A binder for this site on the photosystem II assembly factor Psb28 has a mixed surface to match. A helix and a neighbouring strand present hydrophobic side chains among charged ones, with a polar loop close by, so covering the greasy parts risks burying a charge without a partner.

The target sequence: MGAMAEIQFIRGINEEVVPDVRLTRARDGSSGQAMFYFDNPKIVQEGNLEVTGMYMVDEEGEIVTRDVNAKFINGQPVAIEATYTMRSPQEWDRFIRFMDRYAASHGLGFQKSENS

The starting antibody Fv: VH: QVQLQQSDAELVKPGASVKISCKASGYIYPGDEIHWAKQKPEQGLEWIGYIDMDDGDTKYNEKFKGKATLTADKSSSTAYMQLNSLTSEDSAVYFCKRLYKPHWGQGTTLTVSS VL: DIQMTQSPASLSVSVGETVTITCRASENINNWLAWYQQKQGKSPQLLVYAEPPLVDGVPSRFSGSGSGTQYSLKINSLQSEDFGSYYCQHLYGDPYTFGGGTRLEIK

The predicted pose of the binder on its target:
Amino acid sequence: MGAMAEIQFIRGINEEVVPDVRLTRARDGSSGQAMFYFDNPKIVQEGNLEVTGMYMVDEEGEIVTRDVNAKFINGQPVAIEATYTMRSPQEWDRFIRFMDRYAASHGLGFQKSENS
Amino acid sequence: QVQLQQSDAELVKPGASVKISCKASGYIYPGDEIHWAKQKPEQGLEWIGYIDMDDGDTKYNEKFKGKATLTADKSSSTAYMQLNSLTSEDSAVYFCKRLYKPHWGQGTTLTVSS
Amino acid sequence: DIQMTQSPASLSVSVGETVTITCRASENINNWLAWYQQKQGKSPQLLVYAEPPLVDGVPSRFSGSGSGTQYSLKINSLQSEDFGSYYCQHLYGDPYTFGGGTRLEIK
Repeated sequence: MGAMAEIQFIRGINEEVVPDVRLTRARDGSSGQAMFYFDNPKIVQEGNLEVTGMYMVDEEGEIVTRDVNAKFINGQPVAIEATYTMRSPQEWDRFIRFMDRYAASHGLGFQKSENS
Repeated sequence: QVQLQQSDAELVKPGASVKISCKASGYIYPGDEIHWAKQKPEQGLEWIGYIDMDDGDTKYNEKFKGKATLTADKSSSTAYMQLNSLTSEDSAVYFCKRLYKPHWGQGTTLTVSS
Repeated sequence: DIQMTQSPASLSVSVGETVTITCRASENINNWLAWYQQKQGKSPQLLVYAEPPLVDGVPSRFSGSGSGTQYSLKINSLQSEDFGSYYCQHLYGDPYTFGGGTRLEIK
């Protein structure tokens, strides 16, 4: 657990809810995407809905996406979805280095749908 | 750091089948792919196909359809390649590799000998 | 299917020389290309990508360049540990074909 890797919706404030993440590749091969789903994240629980981006922060610096959307049920925010697009193998590698550190620091968030 | 550990070398007779494993030490993300390649002695690399470790989706080089079958066990983070109806042309070293942040397994030598 | 044409197939050179290995893709692969080094008896290892910066732990004498369909690996001031085989692979989509390889031998 040497490297700290965190996800933030406001710079400097760590999001403690671990997202579901799925990697996909555009059909034409021109890009890849990482799609994040945060179920009832702490930022939502605290009532701050002025989320303008998602910051993936580790020892190498920061990866940013602005493709971040709150999801609502009956007018109440319940989730955040974010998409990070990668357009080169270097961006892929940088992203996976972040994710490896994040997964090591935060455990099994990628298995949330398998209740046990 | 994710590492890929492949099963031991195999010596088999023509007509048999073999199943080569590739175990990932580390978390494999949904949509992360394990790719397979073949290298005959003193020759180049051929891409065989890949499998998505989460949902089992596969793609094959047309040359290897019917020869290779790729499967995965998500709970053990292990990918498998089964090779069927073996002939001497299947004698090679077989590698697995991760697509993103590419690391290669150490290789599994398959010898098909009468 | 995207075909990768790698040249030369082999090259005999002395330590200290500069070498260039090329790969041509039959279609635009938009810089989705990796170069691997393979020592005899070992698995391939990622060396560099198409664009020059940034594979940690790789000596600066290695550099990738190119765009579209034409890509090159350059090795400046060859060292004795650099002999072996070199392969390109496009990462654009299936089939993820490799170049035919280049065997780099010490003269």

Every structure and outcome here is computed, and none is measured. Binder residues are marked HC (heavy chain) or LC (light chain), and unmarked residues belong to the target. Numbering runs sequentially along each chain. Each variant is compared with the parent sequence, the best design up to that point.

The variant with tyrosine in place of LC Trp32 and phenylalanine in place of LC Leu91 shows reduced predicted binding. In the parent, the CDR-L1 tryptophan lies against Arg25, Arg87, Ser88, Pro89 and Trp92, and the LC Leu91 backbone hydrogen-bonds to Arg25. The variant cannot be placed reliably, so its contacts offer no explanation.

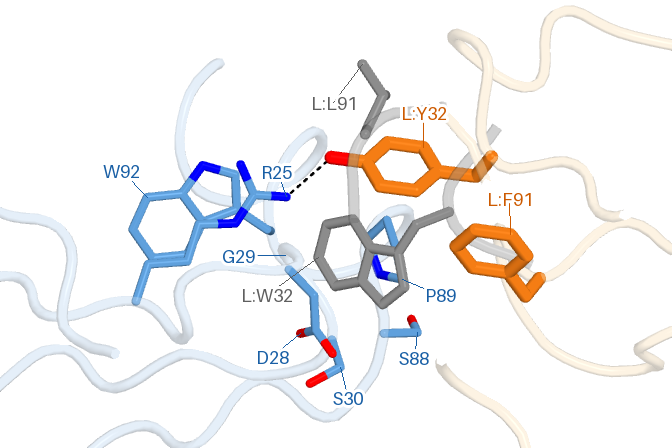
Tyrosine for LC Trp32 and phenylalanine for LC Leu91 near Arg25, Pro89 and Trp92, with old side chains gray, new ones orange and target residues blue. These views use one predicted model apiece and draw its polar contacts as dashes; the description keeps to bonds found in a majority of the models.

With leucine in place of HC Tyr29 and aspartate in place of LC Glu51, the complex is predicted to bind better. The CDR-H1 tyrosine touched Leu23, Ile96 and Met99 and hydrogen-bonded to the helix. Leucine gives up those bonds and settles against Val21, Leu23 and Met99, a nonpolar patch that plausibly suits it. LC Asp51 only grazes Gln90, losing the glutamate's backbone hydrogen bond. Both substitutions enter the parent sequence.

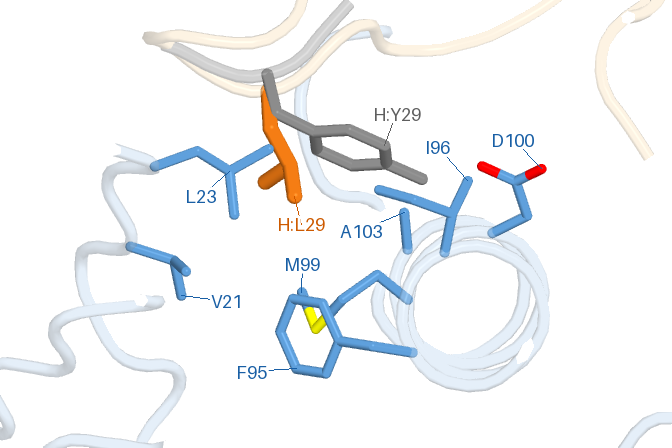
Leucine for HC Tyr29, with Val21, Leu23 and Met99.

Valine in place of HC Gly31 and arginine in place of LC Tyr92 are expected to leave the binder holding the target far less tightly. The glycine sits at the edge of Arg22 and Leu23, while the CDR-L3 tyrosine covers Asp28 and Gly29 and hydrogen-bonds to the Asp28 backbone. No dependable structure emerges to show which change matters.

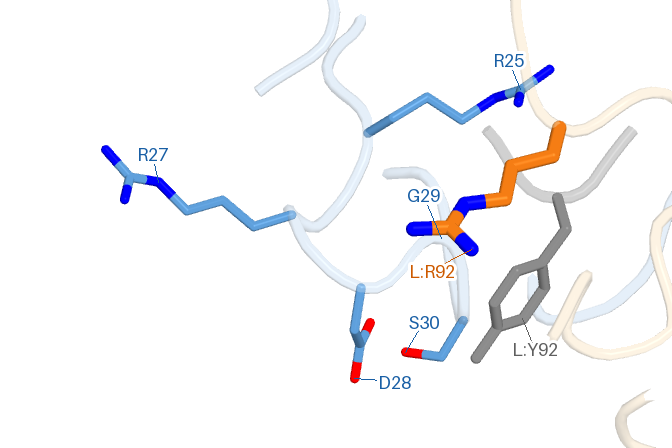
Arginine for LC Tyr92 beside Asp28 and Gly29.

The variant with valine in place of HC Tyr100 and glycine in place of LC Pro52 shows improved predicted binding. In CDR-H3, the tyrosine hydrogen-bonded to Arg25 and touched Pro89 and Trp92; valine rests against Trp92 and Asp93. LC Trp32 gains contact with Arg25, perhaps using the vacated space, and LC Tyr49 gains a backbone hydrogen bond to Gln90. LC Gly52, like the proline, only skims Gln90. Both are carried forward.

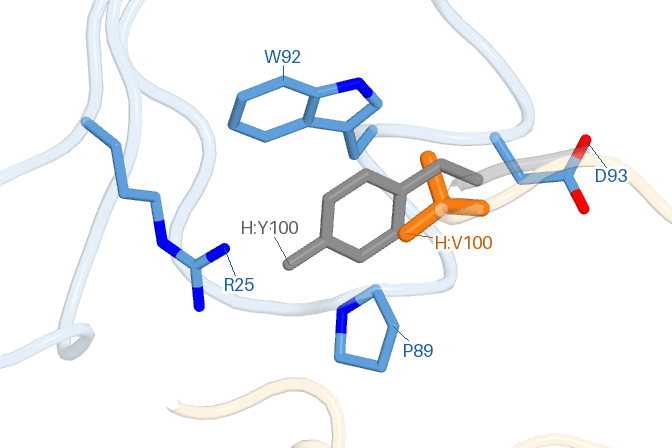
Valine for HC Tyr100 among Arg25, Pro89, Trp92 and Asp93.

With threonine in place of HC Asp52 and methionine in place of HC Arg98, modelled binding is greatly impaired. The aspartate formed a salt bridge with Arg22, and the arginine with Asp100. Neutral replacements keep neither, probably leaving those target charges poorly compensated. LC Tyr49 also loses its hydrogen bond to Asp93.

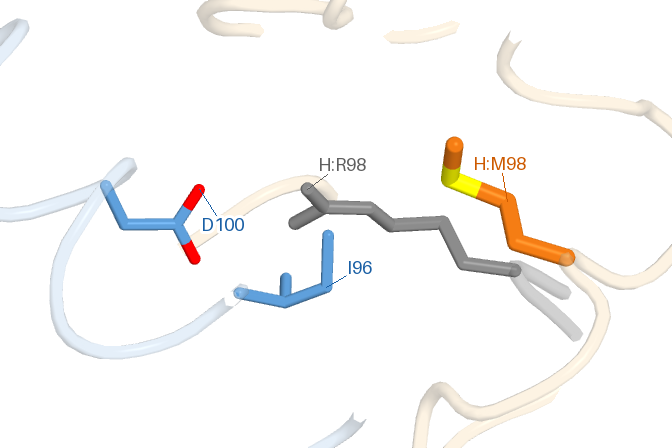
Methionine for HC Arg98 near Ile96 and Asp100.

Phenylalanine in place of both HC Asp32 and HC Arg98 is predicted to loosen binding greatly. HC Phe32 adds Ile96 to the aspartate's contact with Leu23, but HC Phe98 makes no lasting contact, and the Asp100 salt bridge is gone. The binder shifts, and HC Pro30 leaves Arg22. Extra hydrophobic contact apparently cannot offset these losses.

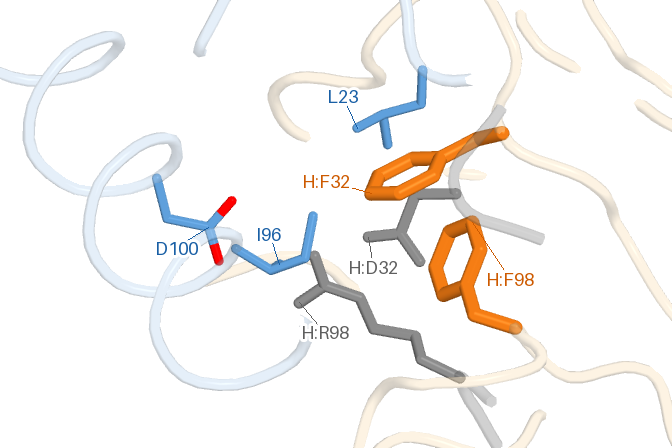
Phenylalanine for HC Asp32 and HC Arg98, with Leu23, Ile96 and Asp100.

The variant with serine in place of HC Asp32 and glycine in place of HC Asp54 shows reduced predicted binding. Serine hardly reaches Leu23, and glycine cannot keep the CDR-H2 salt bridge to Arg22. Removing acidic groups near an arginine is a plausible cost.

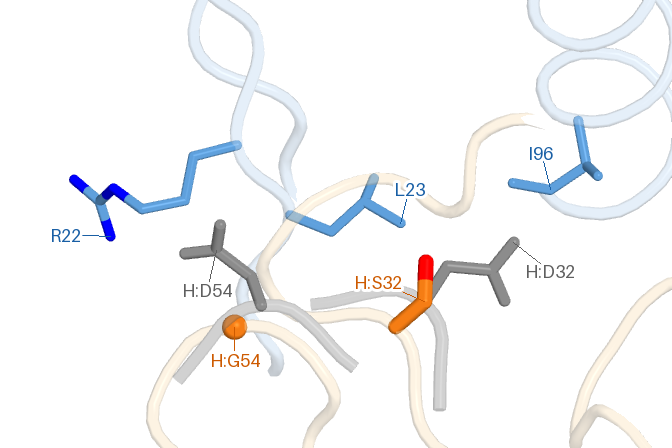
Serine for HC Asp32 and glycine for HC Asp54 near Arg22 and Leu23.

With methionine in place of HC Gly31 and leucine in place of HC Val100, predicted binding is severely impaired. Both add bulk, one beside Arg22 and Leu23, the other against Trp92 and Asp93. Crowding is possible, but the modelled complex is too uncertain to show it.

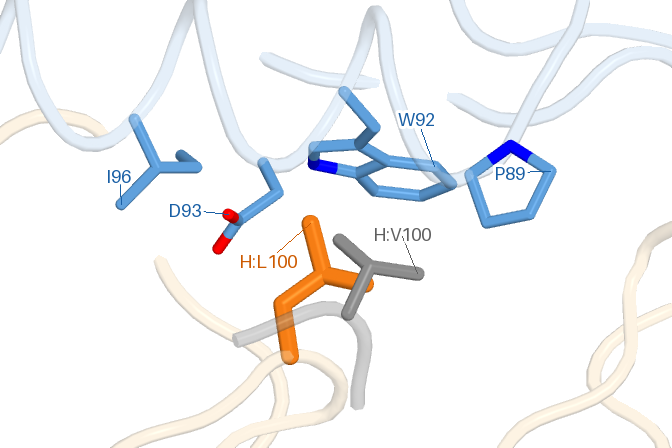
Leucine for HC Val100 near Trp92 and Asp93.

Isoleucine in place of HC Gly31 and tryptophan in place of HC Asp54 are expected to weaken binding sharply. Neither finds a steady partner, and the HC Asp54 salt bridge to Arg22 disappears. HC Leu29 also leaves Val21 and Leu23, and HC Pro30 leaves Arg22, suggesting that CDR-H1 no longer seats on the strand.

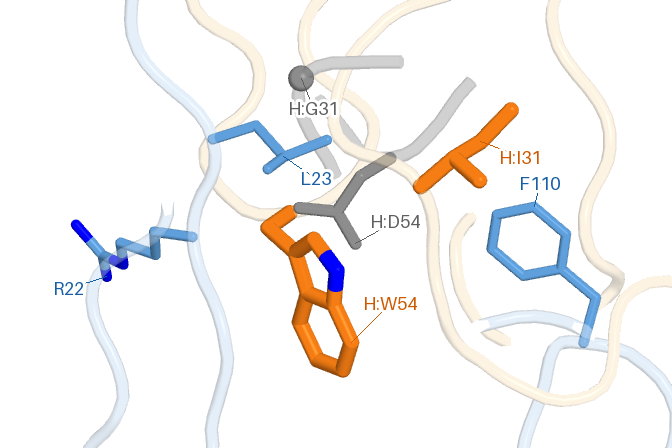
Isoleucine for HC Gly31 and tryptophan for HC Asp54, with Arg22 and Leu23.

The variant with threonine in place of HC Lys101 and tyrosine in place of LC Gly93 shows improved predicted binding. The lysine touched Ile96 and formed a salt bridge with Asp100, whereas threonine just brushes Asp93. The new tyrosine lightly meets Asp28, where glycine had no steady contact. The gain may be indirect: the HC Val2 backbone now hydrogen-bonds to Asp100, the LC Tyr92 backbone bonds to Arg25, and LC Trp32 switches its hydrogen bond from the Gly29 backbone to that of Ser30. Both substitutions join the parent sequence.

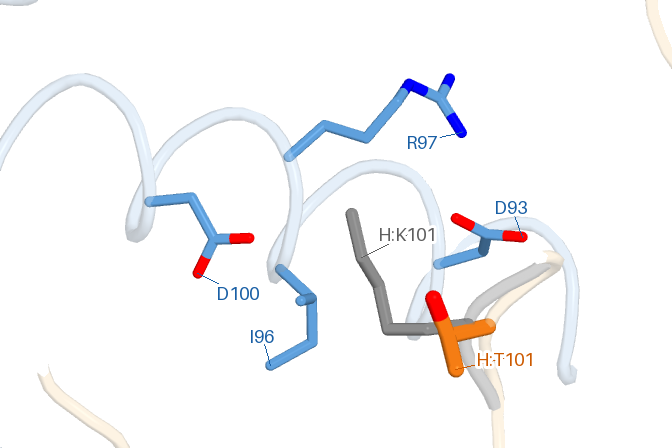
Threonine for HC Lys101 near Asp93, Ile96 and Asp100.

With tyrosine in place of HC Gly31 and leucine in place of LC Asn30, modelled binding is much poorer. The tyrosine reaches Val21, Leu23 and Met99, but HC Leu29 loses Val21 and Leu23, as though displaced by its neighbour. The HC Val2 bond to Asp100 goes too. LC Leu30 meets Ser30 more fully than asparagine did.

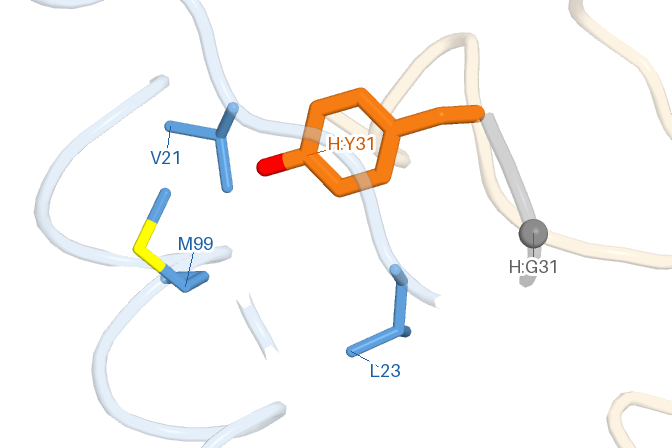
Tyrosine for HC Gly31 by Val21, Leu23 and Met99, with the old binder overlaid on the new pose.

Asparagine in place of HC Tyr27 and tryptophan in place of LC Tyr49 are predicted to leave binding weaker. HC Tyr27 lay against Ala103, Leu108 and Gly109, a region the small, polar asparagine merely skims. At the LC framework position, tryptophan still covers Pro89, Gln90 and Asp93 but loses the hydrogen bonds to Gln90 and Asp93. Either loss could account for the decline.

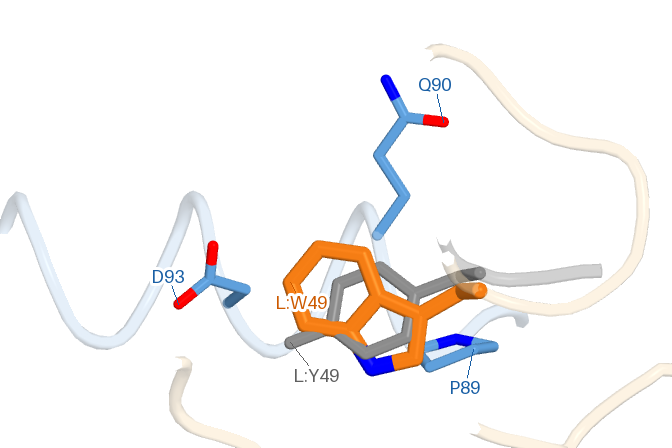
Tryptophan for LC Tyr49 beside Pro89, Gln90 and Asp93.

The variant with tryptophan in place of HC Gly31 and isoleucine in place of LC Leu91 shows greatly reduced predicted binding. Isoleucine keeps the backbone bond to Arg25. Tryptophan spreads over Val21, Leu23, Ile96 and Met99, but the binder shifts and HC Leu29 again loses Val21 and Leu23. A residue can make new contacts at the expense of the interface around it.

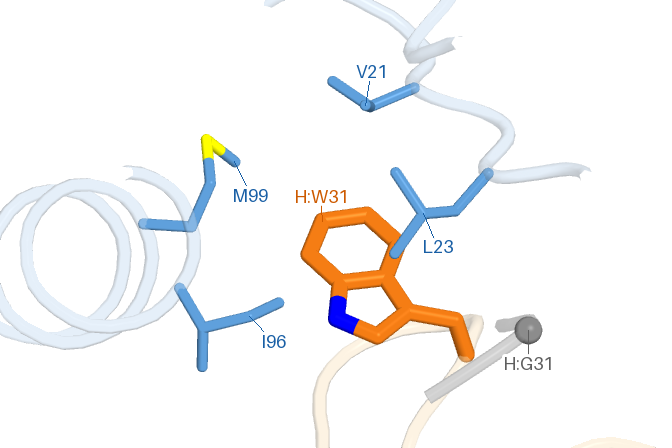
Tryptophan for HC Gly31 among Val21, Leu23, Ile96 and Met99.

With threonine in place of HC Arg98 and phenylalanine in place of LC Tyr92, predicted binding falls steeply. Asp100 loses both its salt bridge and its contact with HC Val2. Phenylalanine keeps Arg25 and Gly29 but loses Ser30 and Asp28, including the hydrogen bond to the Asp28 backbone, probably because it lacks the hydroxyl.

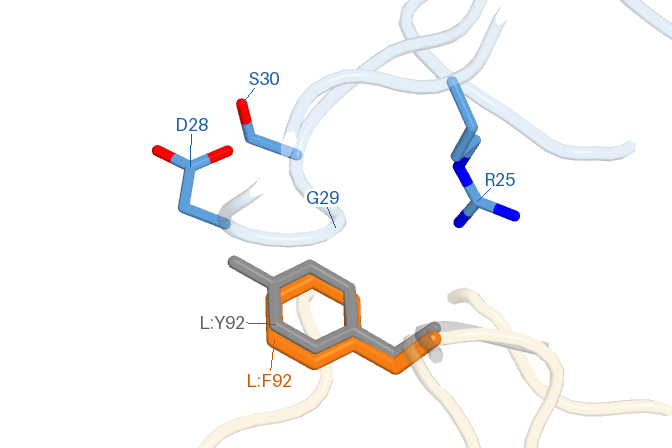
Phenylalanine for LC Tyr92 with Arg25, Asp28, Gly29 and Ser30.

Glutamine in place of LC Asn30 and valine in place of LC Asn31 are expected to leave binding about as tight as before. Glutamine makes fuller contact with Ser30, and valine grazes Arg87 and Ser88 as well as Pro89. These positions seem peripheral, and the parent sequence stays.

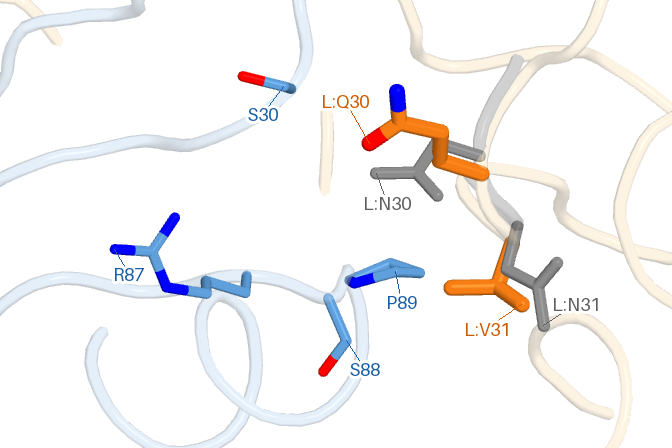
Glutamine for LC Asn30 and valine for LC Asn31 near Ser30, Arg87, Ser88 and Pro89.

The variant with tyrosine in place of HC Val100 and valine in place of LC Tyr49 shows greatly reduced predicted binding. The restored tyrosine regains its bond to Arg25 but loses Asp93. LC Val49 still touches Pro89 and Gln90, yet loses Asp93 and the hydrogen bonds, while LC Trp32 loses Arg87 and its bond to Ser30. Regaining Arg25 apparently does not repay these losses.

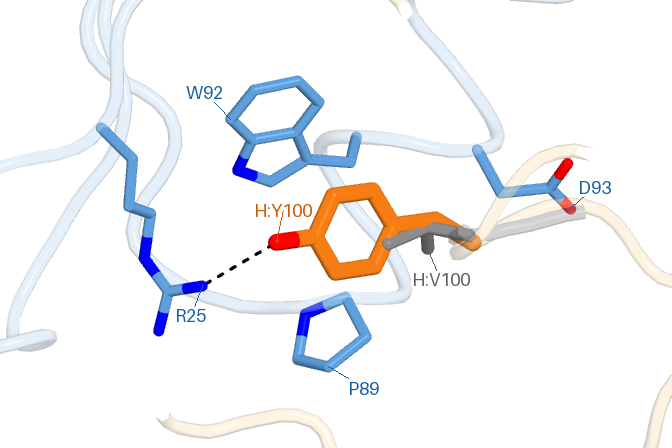
Tyrosine for HC Val100 among Arg25, Pro89, Trp92 and Asp93.

The best design overall carries HC Leu29, HC Val100, HC Thr101, LC Asp51, LC Gly52 and LC Tyr93. It is predicted to bind far better than the start, with a confidently modelled interface.

Its sequence: VH: QVQLQQSDAELVKPGASVKISCKASGYILPGDEIHWAKQKPEQGLEWIGYIDMDDGDTKYNEKFKGKATLTADKSSSTAYMQLNSLTSEDSAVYFCKRLVTPHWGQGTTLTVSS VL: DIQMTQSPASLSVSVGETVTITCRASENINNWLAWYQQKQGKSPQLLVYADGPLVDGVPSRFSGSGSGTQYSLKINSLQSEDFGSYYCQHLYYDPYTFGGGTRLEIK

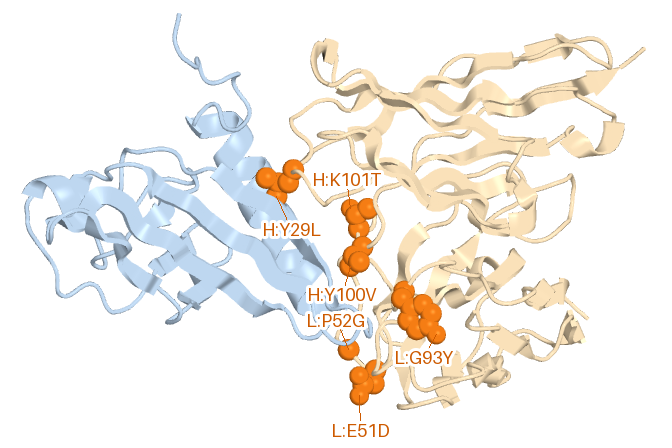
The final complex, with the target pale blue, the binder pale orange and side chains that differ from the start as orange spheres.

Because substitutions came in pairs, the preferences at single positions are inferences. On the heavy chain, the predictions favor aliphatic HC Leu29 on Val21, Leu23 and Met99, compact HC Val100 against Pro89, Trp92 and Asp93, and aromatic HC Tyr27 near Leu108. HC Pro30 pairs backbone to backbone with Leu23. They also favor the positive charge of HC Arg98 for Asp100 and the acidic HC Asp52 and HC Asp54 near Arg22, although the HC Lys101 salt bridge appears dispensable.

On the light chain, they favor the broad ring of LC Trp32 between Arg25 and the start of the helix, with tyrosines able to cover surface and hydrogen-bond at once: LC Tyr49 to Asp93, and LC Tyr92 to the Asp28 backbone. Above all, they argue against a larger residue at HC Gly31 or a neutral one at HC Arg98, since every variant with either change is predicted to bind far more weakly.